The starting design was a 117-residue nanobody directed at an 8-oxo-dGTP diphosphatase from Mycoplasmatota, possibly just one domain of that enzyme. All structures and binding effects described here were predicted by computer, not measured in a laboratory.

Target sequence: MMIFKYTLVFIKCEDEILLINREKPSWMGRWNGIGGRIEDGETPDECAKRELFEETGMVVDDLQCLAKVGWIISDDYETLGGMYCYLGEIDHSKKIHTPVKTDEGIIDWKKISWIMDEENTGIPDNIPTFLPGMLVGDYKTYLCKYLHKFDLLGETIEHSLEFPDIKIK

Starting nanobody, numbered sequentially along the chain: EVQLVESGGGLVQPGGSLRLSCVGSGRMSNYIMLGWYRQAPGQEPEFLARIVSRGIIDYADSVKGRFTISRDLAKSTVYLQMDYLKPEDTAVYYCNALYATDTHLAWGQGTQVTVSS

The nanobody's CDR1 and CDR3 lay against helical residues of the target, including M116, L135 and V136. CDR2 reached from the target's E118 across P128 and P132 to K140 and L161, forming salt bridges with D138 and K140. Each candidate was made from the best design so far, the incumbent, and compared with it.

## Candidate 1: R54K

R54, in CDR2, hydrogen-bonded to the target's backbone at D117 and N120 and rested against E118 and P128. Replacing it with lysine was computed to be about neutral, so the incumbent stayed. Lysine lost the hydrogen bonds but still touched E118 and P128, suggesting that a long, positive side chain suffices beside this acidic loop.

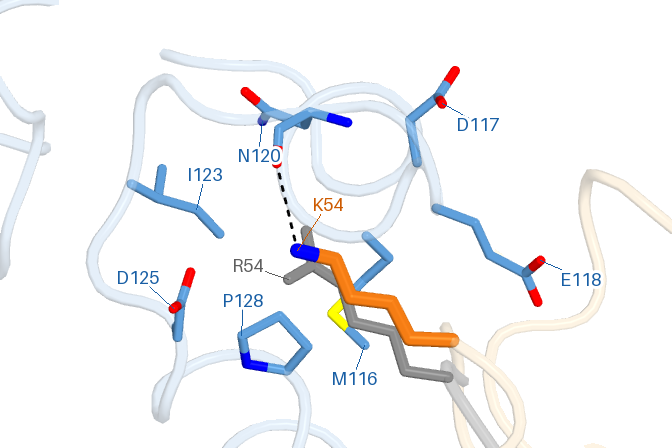
R54K near the target's D117, E118, N120 and P128, with the old side chain gray, the new one orange and target residues blue. Dashes in these pictures mark polar contacts in a single prediction; the discussion ignores those that don't recur across predictions.

## Candidate 2: D58R

D58, also in CDR2, formed a salt bridge with the target's K140 and touched L161. Arginine here was computed to be strongly unfavorable. No reliable binding arrangement emerged, probably because the replacement set one positive charge against another.

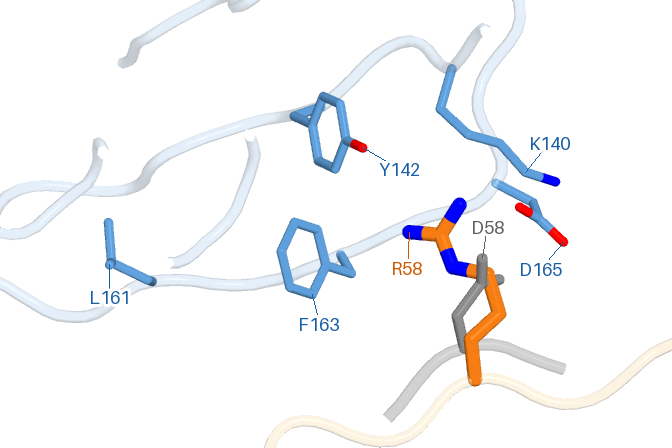
D58R with the target's K140, Y142 and L161.

## Candidate 3: I56L

I56 of CDR2 leaned on the target's T129. The change to leucine was computed to be favorable and gave a new incumbent. L56 touched both T129 and H159. Elsewhere, the nanobody's T103 gained a hydrogen bond to the target's K12, while S53 eased away from M116. Moving the side chain's branch away from the backbone may have let the loop settle differently.

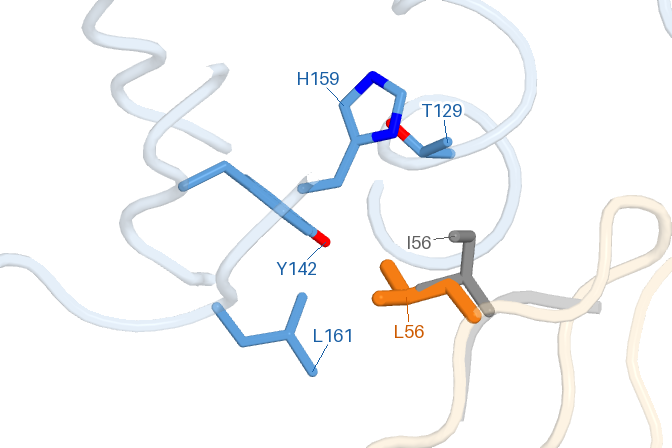
I56L beside the target's T129, H159 and L161.

## Candidate 4: L98Y

In CDR3, L98 sat against the target's L135 and V136. Tyrosine was computed to be unfavorable. It touched the same residues, but the nanobody's T103 lost its hold on the target's K12 and met E14 instead. The larger ring may have nudged CDR3 out of place.

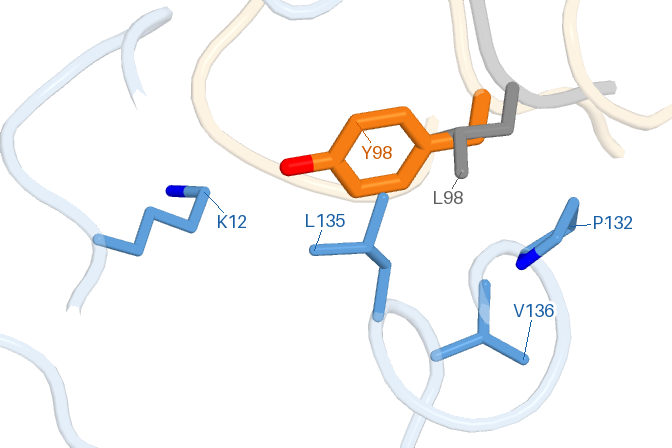
L98Y with the target's K12, P132, L135 and V136.

## Candidate 5: S53K

S53 of CDR2 only grazed the target's M116 and E118. A lysine in its place was computed to be unfavorable. K53 lay against M116 but found no salt bridge, so it may have brought a charge into the interface without a partner.

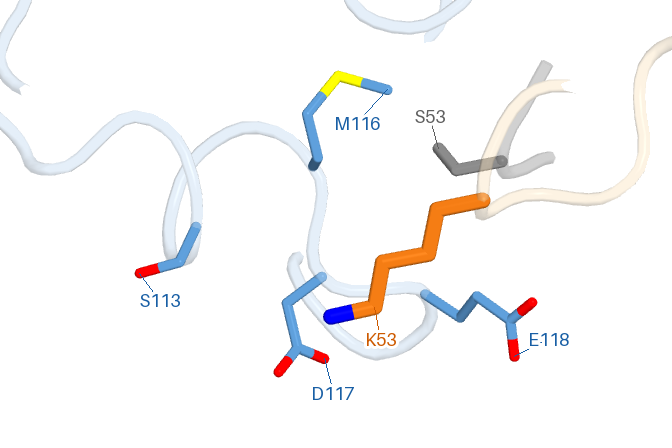
S53K near the target's M116, D117 and E118.

## Candidate 6: R54L

The incumbent's R54 still bonded to the target's backbone at D117 and N120 and touched E118 and P128. Leucine was computed to be strongly unfavorable, and the complex could not be modelled with confidence. Since lysine had been tolerated, the likely loss was the positive charge, the long reach, or both.

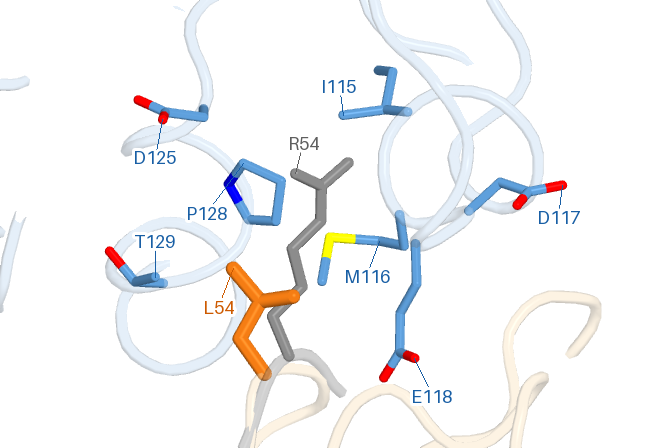
R54L among the target's D117, E118, D125 and P128.

## Candidate 7: M33I/S53N

M33, in CDR1, covered the target's P132 and V136, while S53 brushed M116 and E118. Together, the replacements were computed to be unfavorable. I33 kept the same partners, and N53 hydrogen-bonded to the backbone of M116. However, the nanobody's T103 let go of K12, and its D58 drew close to the target's like-charged D138. Neither replacement can be singled out as the cause.

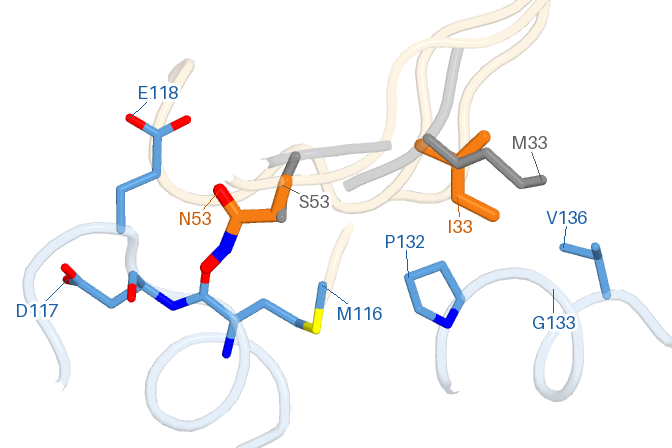
M33I/S53N with the target's M116, E118, P132 and V136.

## Candidate 8: D58E

D58 paired with the target's K140 and touched L161. Lengthening it to glutamate was computed to be favorable, and this candidate became the incumbent. E58 kept both interactions, while the nanobody's R50 lay less closely against the target's D138. The contacts do not explain the gain, though the extra methylene might allow a more relaxed salt bridge.

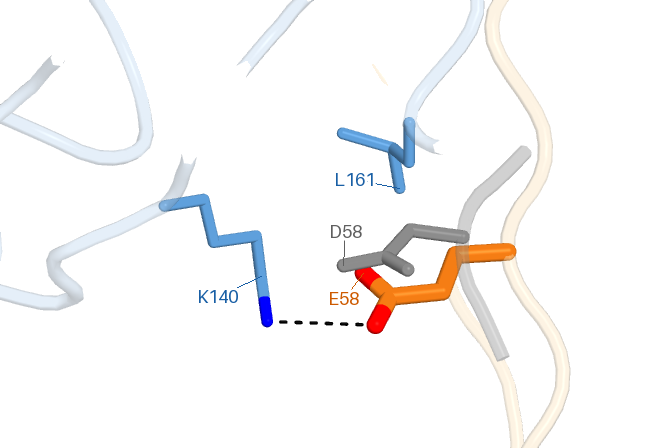
D58E beside the target's K140 and L161.

## Candidate 9: I57T

I57 of CDR2 had no consistent contact with the target. Threonine was computed to make no real difference and was not kept. It merely skimmed the target's L161, as might be expected of a position outside the main interface.

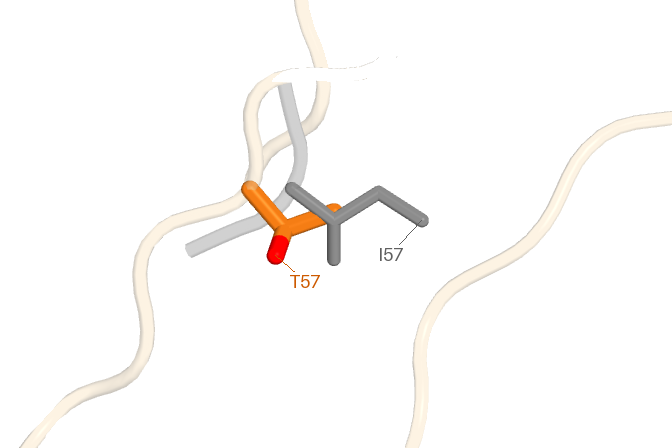
I57T, with no target residue close enough to be drawn.

## Candidate 10: E58D/T101N

E58 held the target's K140 and touched L161, while T101 in CDR3 just reached D15. This pair was computed to be unfavorable. D58 retained the salt bridge but lost L161, and N101 remained at the fringe. The nanobody's Y37 gained a hydrogen bond to D138, but its R54 and R71 lost polar links to E118. Undoing D58E plausibly contributed, although this candidate cannot separate the two effects.

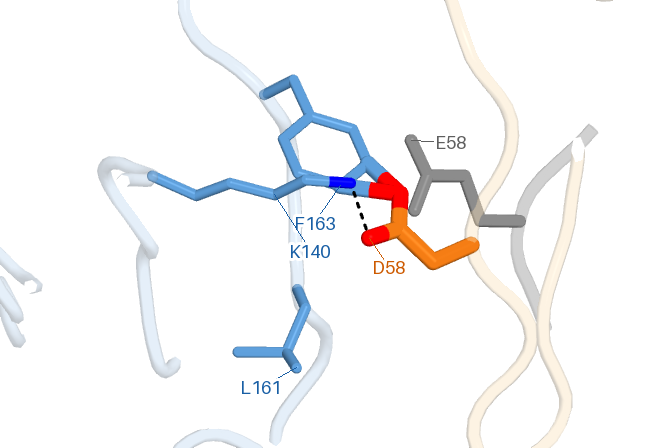
E58D with the target's K140, L161 and F163.

## Candidate 11: M33L

M33 rested on the target's P132 and V136. Leucine there was computed to be unfavorable. It reached both residues, yet CDR3 loosened: L98 left the target's P132, A100 left I112, and T103 lost its hydrogen bond to K12. Unbranched methionine may fit this spot in a way that lets CDR3 lie close.

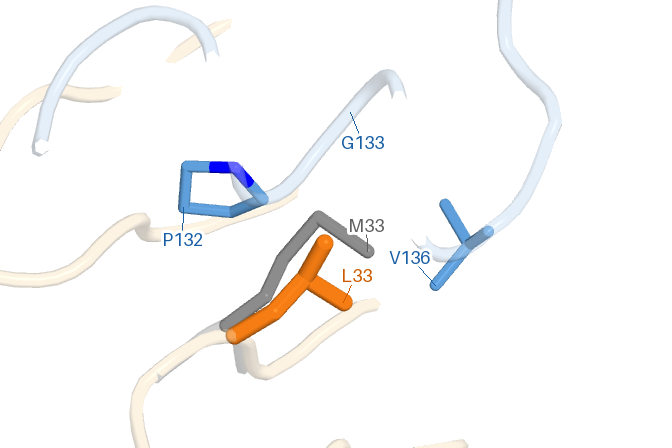
M33L against the target's P132, G133 and V136.

## Candidate 12: T101N

T101 made only glancing contact with the target's D15. On its own, asparagine was computed to be unfavorable, so it may also have contributed in candidate 10. N101 touched D15 just as lightly, and the contacts offer no explanation.

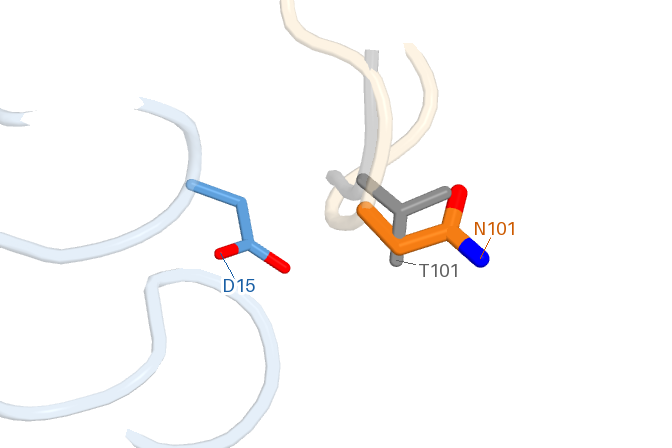
T101N near the target's D15.

## Candidate 13: L56Y

In this incumbent, L56 lay against the target's L161. Tyrosine was computed to be strongly unfavorable. Y56 met T129, and the nanobody's V52 lost its own contact with that residue. In CDR3, L98 and A100 parted from the target's P132 and I112, although T103 gained D15. The bulky ring probably disturbed how the whole nanobody sat.

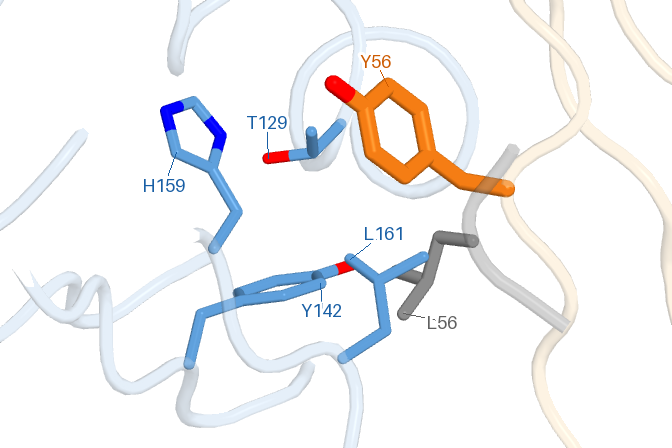
L56Y with the target's T129, Y142, H159 and L161.

## Candidate 14: M33L/I57T

M33 touched the target's P132 and V136, and I57 had no lasting partner. The combination was computed to be unfavorable. L33 kept methionine's contacts and T57 stayed clear of the target, but the nanobody's L98 and A100 again lost P132 and I112. The results for each replacement alone point to M33L as the likely cause.

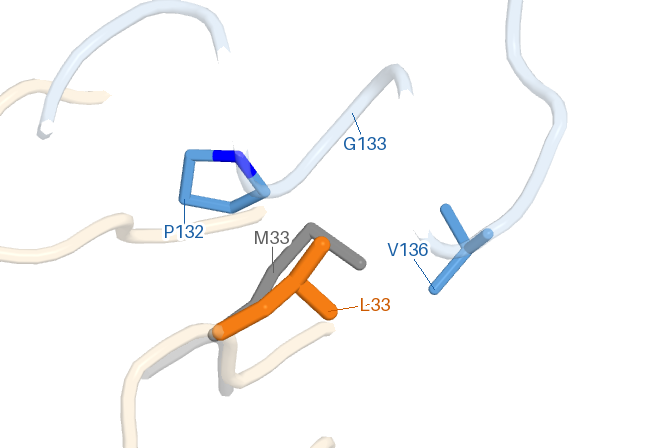
M33L beside the target's P132, G133 and V136.

## Candidate 15: N30L/L56G

N30 in CDR1 lightly brushed the target's S113, and L56 leaned on L161. The two replacements were computed to be favorable and made a new incumbent. L30 remained marginal, and G56 had no steady contact. The nanobody's R54 gained contact with M116 but lost hydrogen bonds to E118 and N120, and S53 lost one to M116. Glycine may have freed CDR2 to adjust, but the contacts give no clear reason, and neither replacement was tested alone.

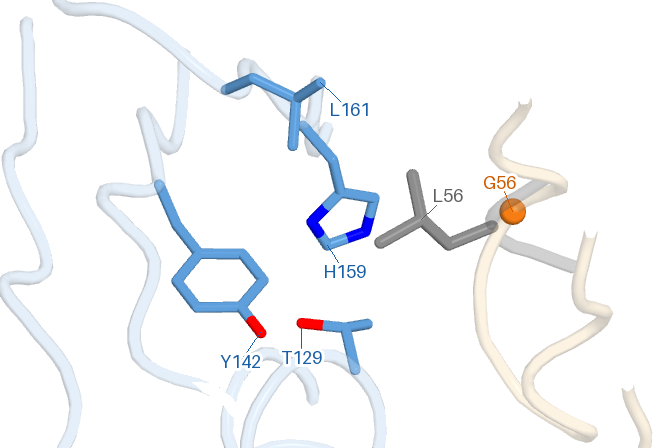
L56G near the target's T129, H159 and L161.

## The resulting design

Candidate 15 was the best overall, differing from the start by N30L/I56G/D58E. Taken together, these replacements were computed to be strongly favorable, though the predicted interface was only moderately confident.

Final nanobody: EVQLVESGGGLVQPGGSLRLSCVGSGRMSLYIMLGWYRQAPGQEPEFLARIVSRGGIEYADSVKGRFTISRDLAKSTVYLQMDYLKPEDTAVYYCNALYATDTHLAWGQGTQVTVSS

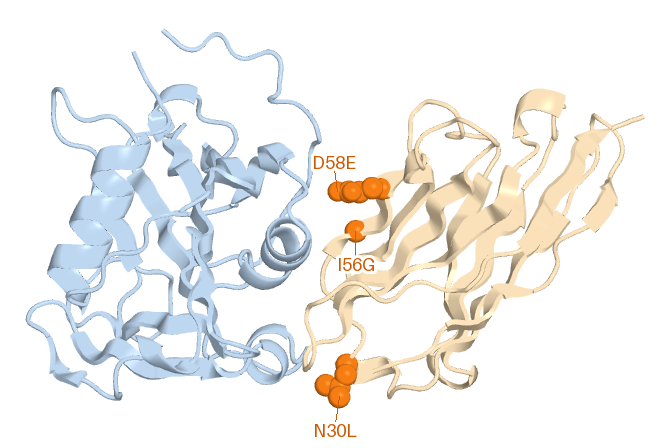
The final complex, with the target pale blue, the nanobody pale orange and the side chains that differ from the start as orange spheres.

## What this target wants

The predictions favored a hydrophobic center with matched charges on either side. The nanobody's M33, V52, L98 and L105 covered the target's patch of P132, L135 and V136, while I32 met M116, A100 met I112 and S113, and T103 bonded to K12. Methionine was preferred to leucine at 33, and leucine to tyrosine at 98. Keeping the same local contacts did not guarantee a good result, as several unfavorable replacements also loosened CDR3.

Among the charges, the models favored arginine or lysine at 54, facing the target's acidic D117 and E118, and an acid at 58, preferably glutamate, facing K140. The nanobody's R50 supplied another salt bridge, to D138. Position 56 did not appear to need a side chain, at least alongside L30, and position 57 tolerated threonine.

The largest predicted penalties came from leucine at 54, a positive charge at 58 and an aromatic ring at 56. The predictions also argued against lysine at 53 and asparagine at 101.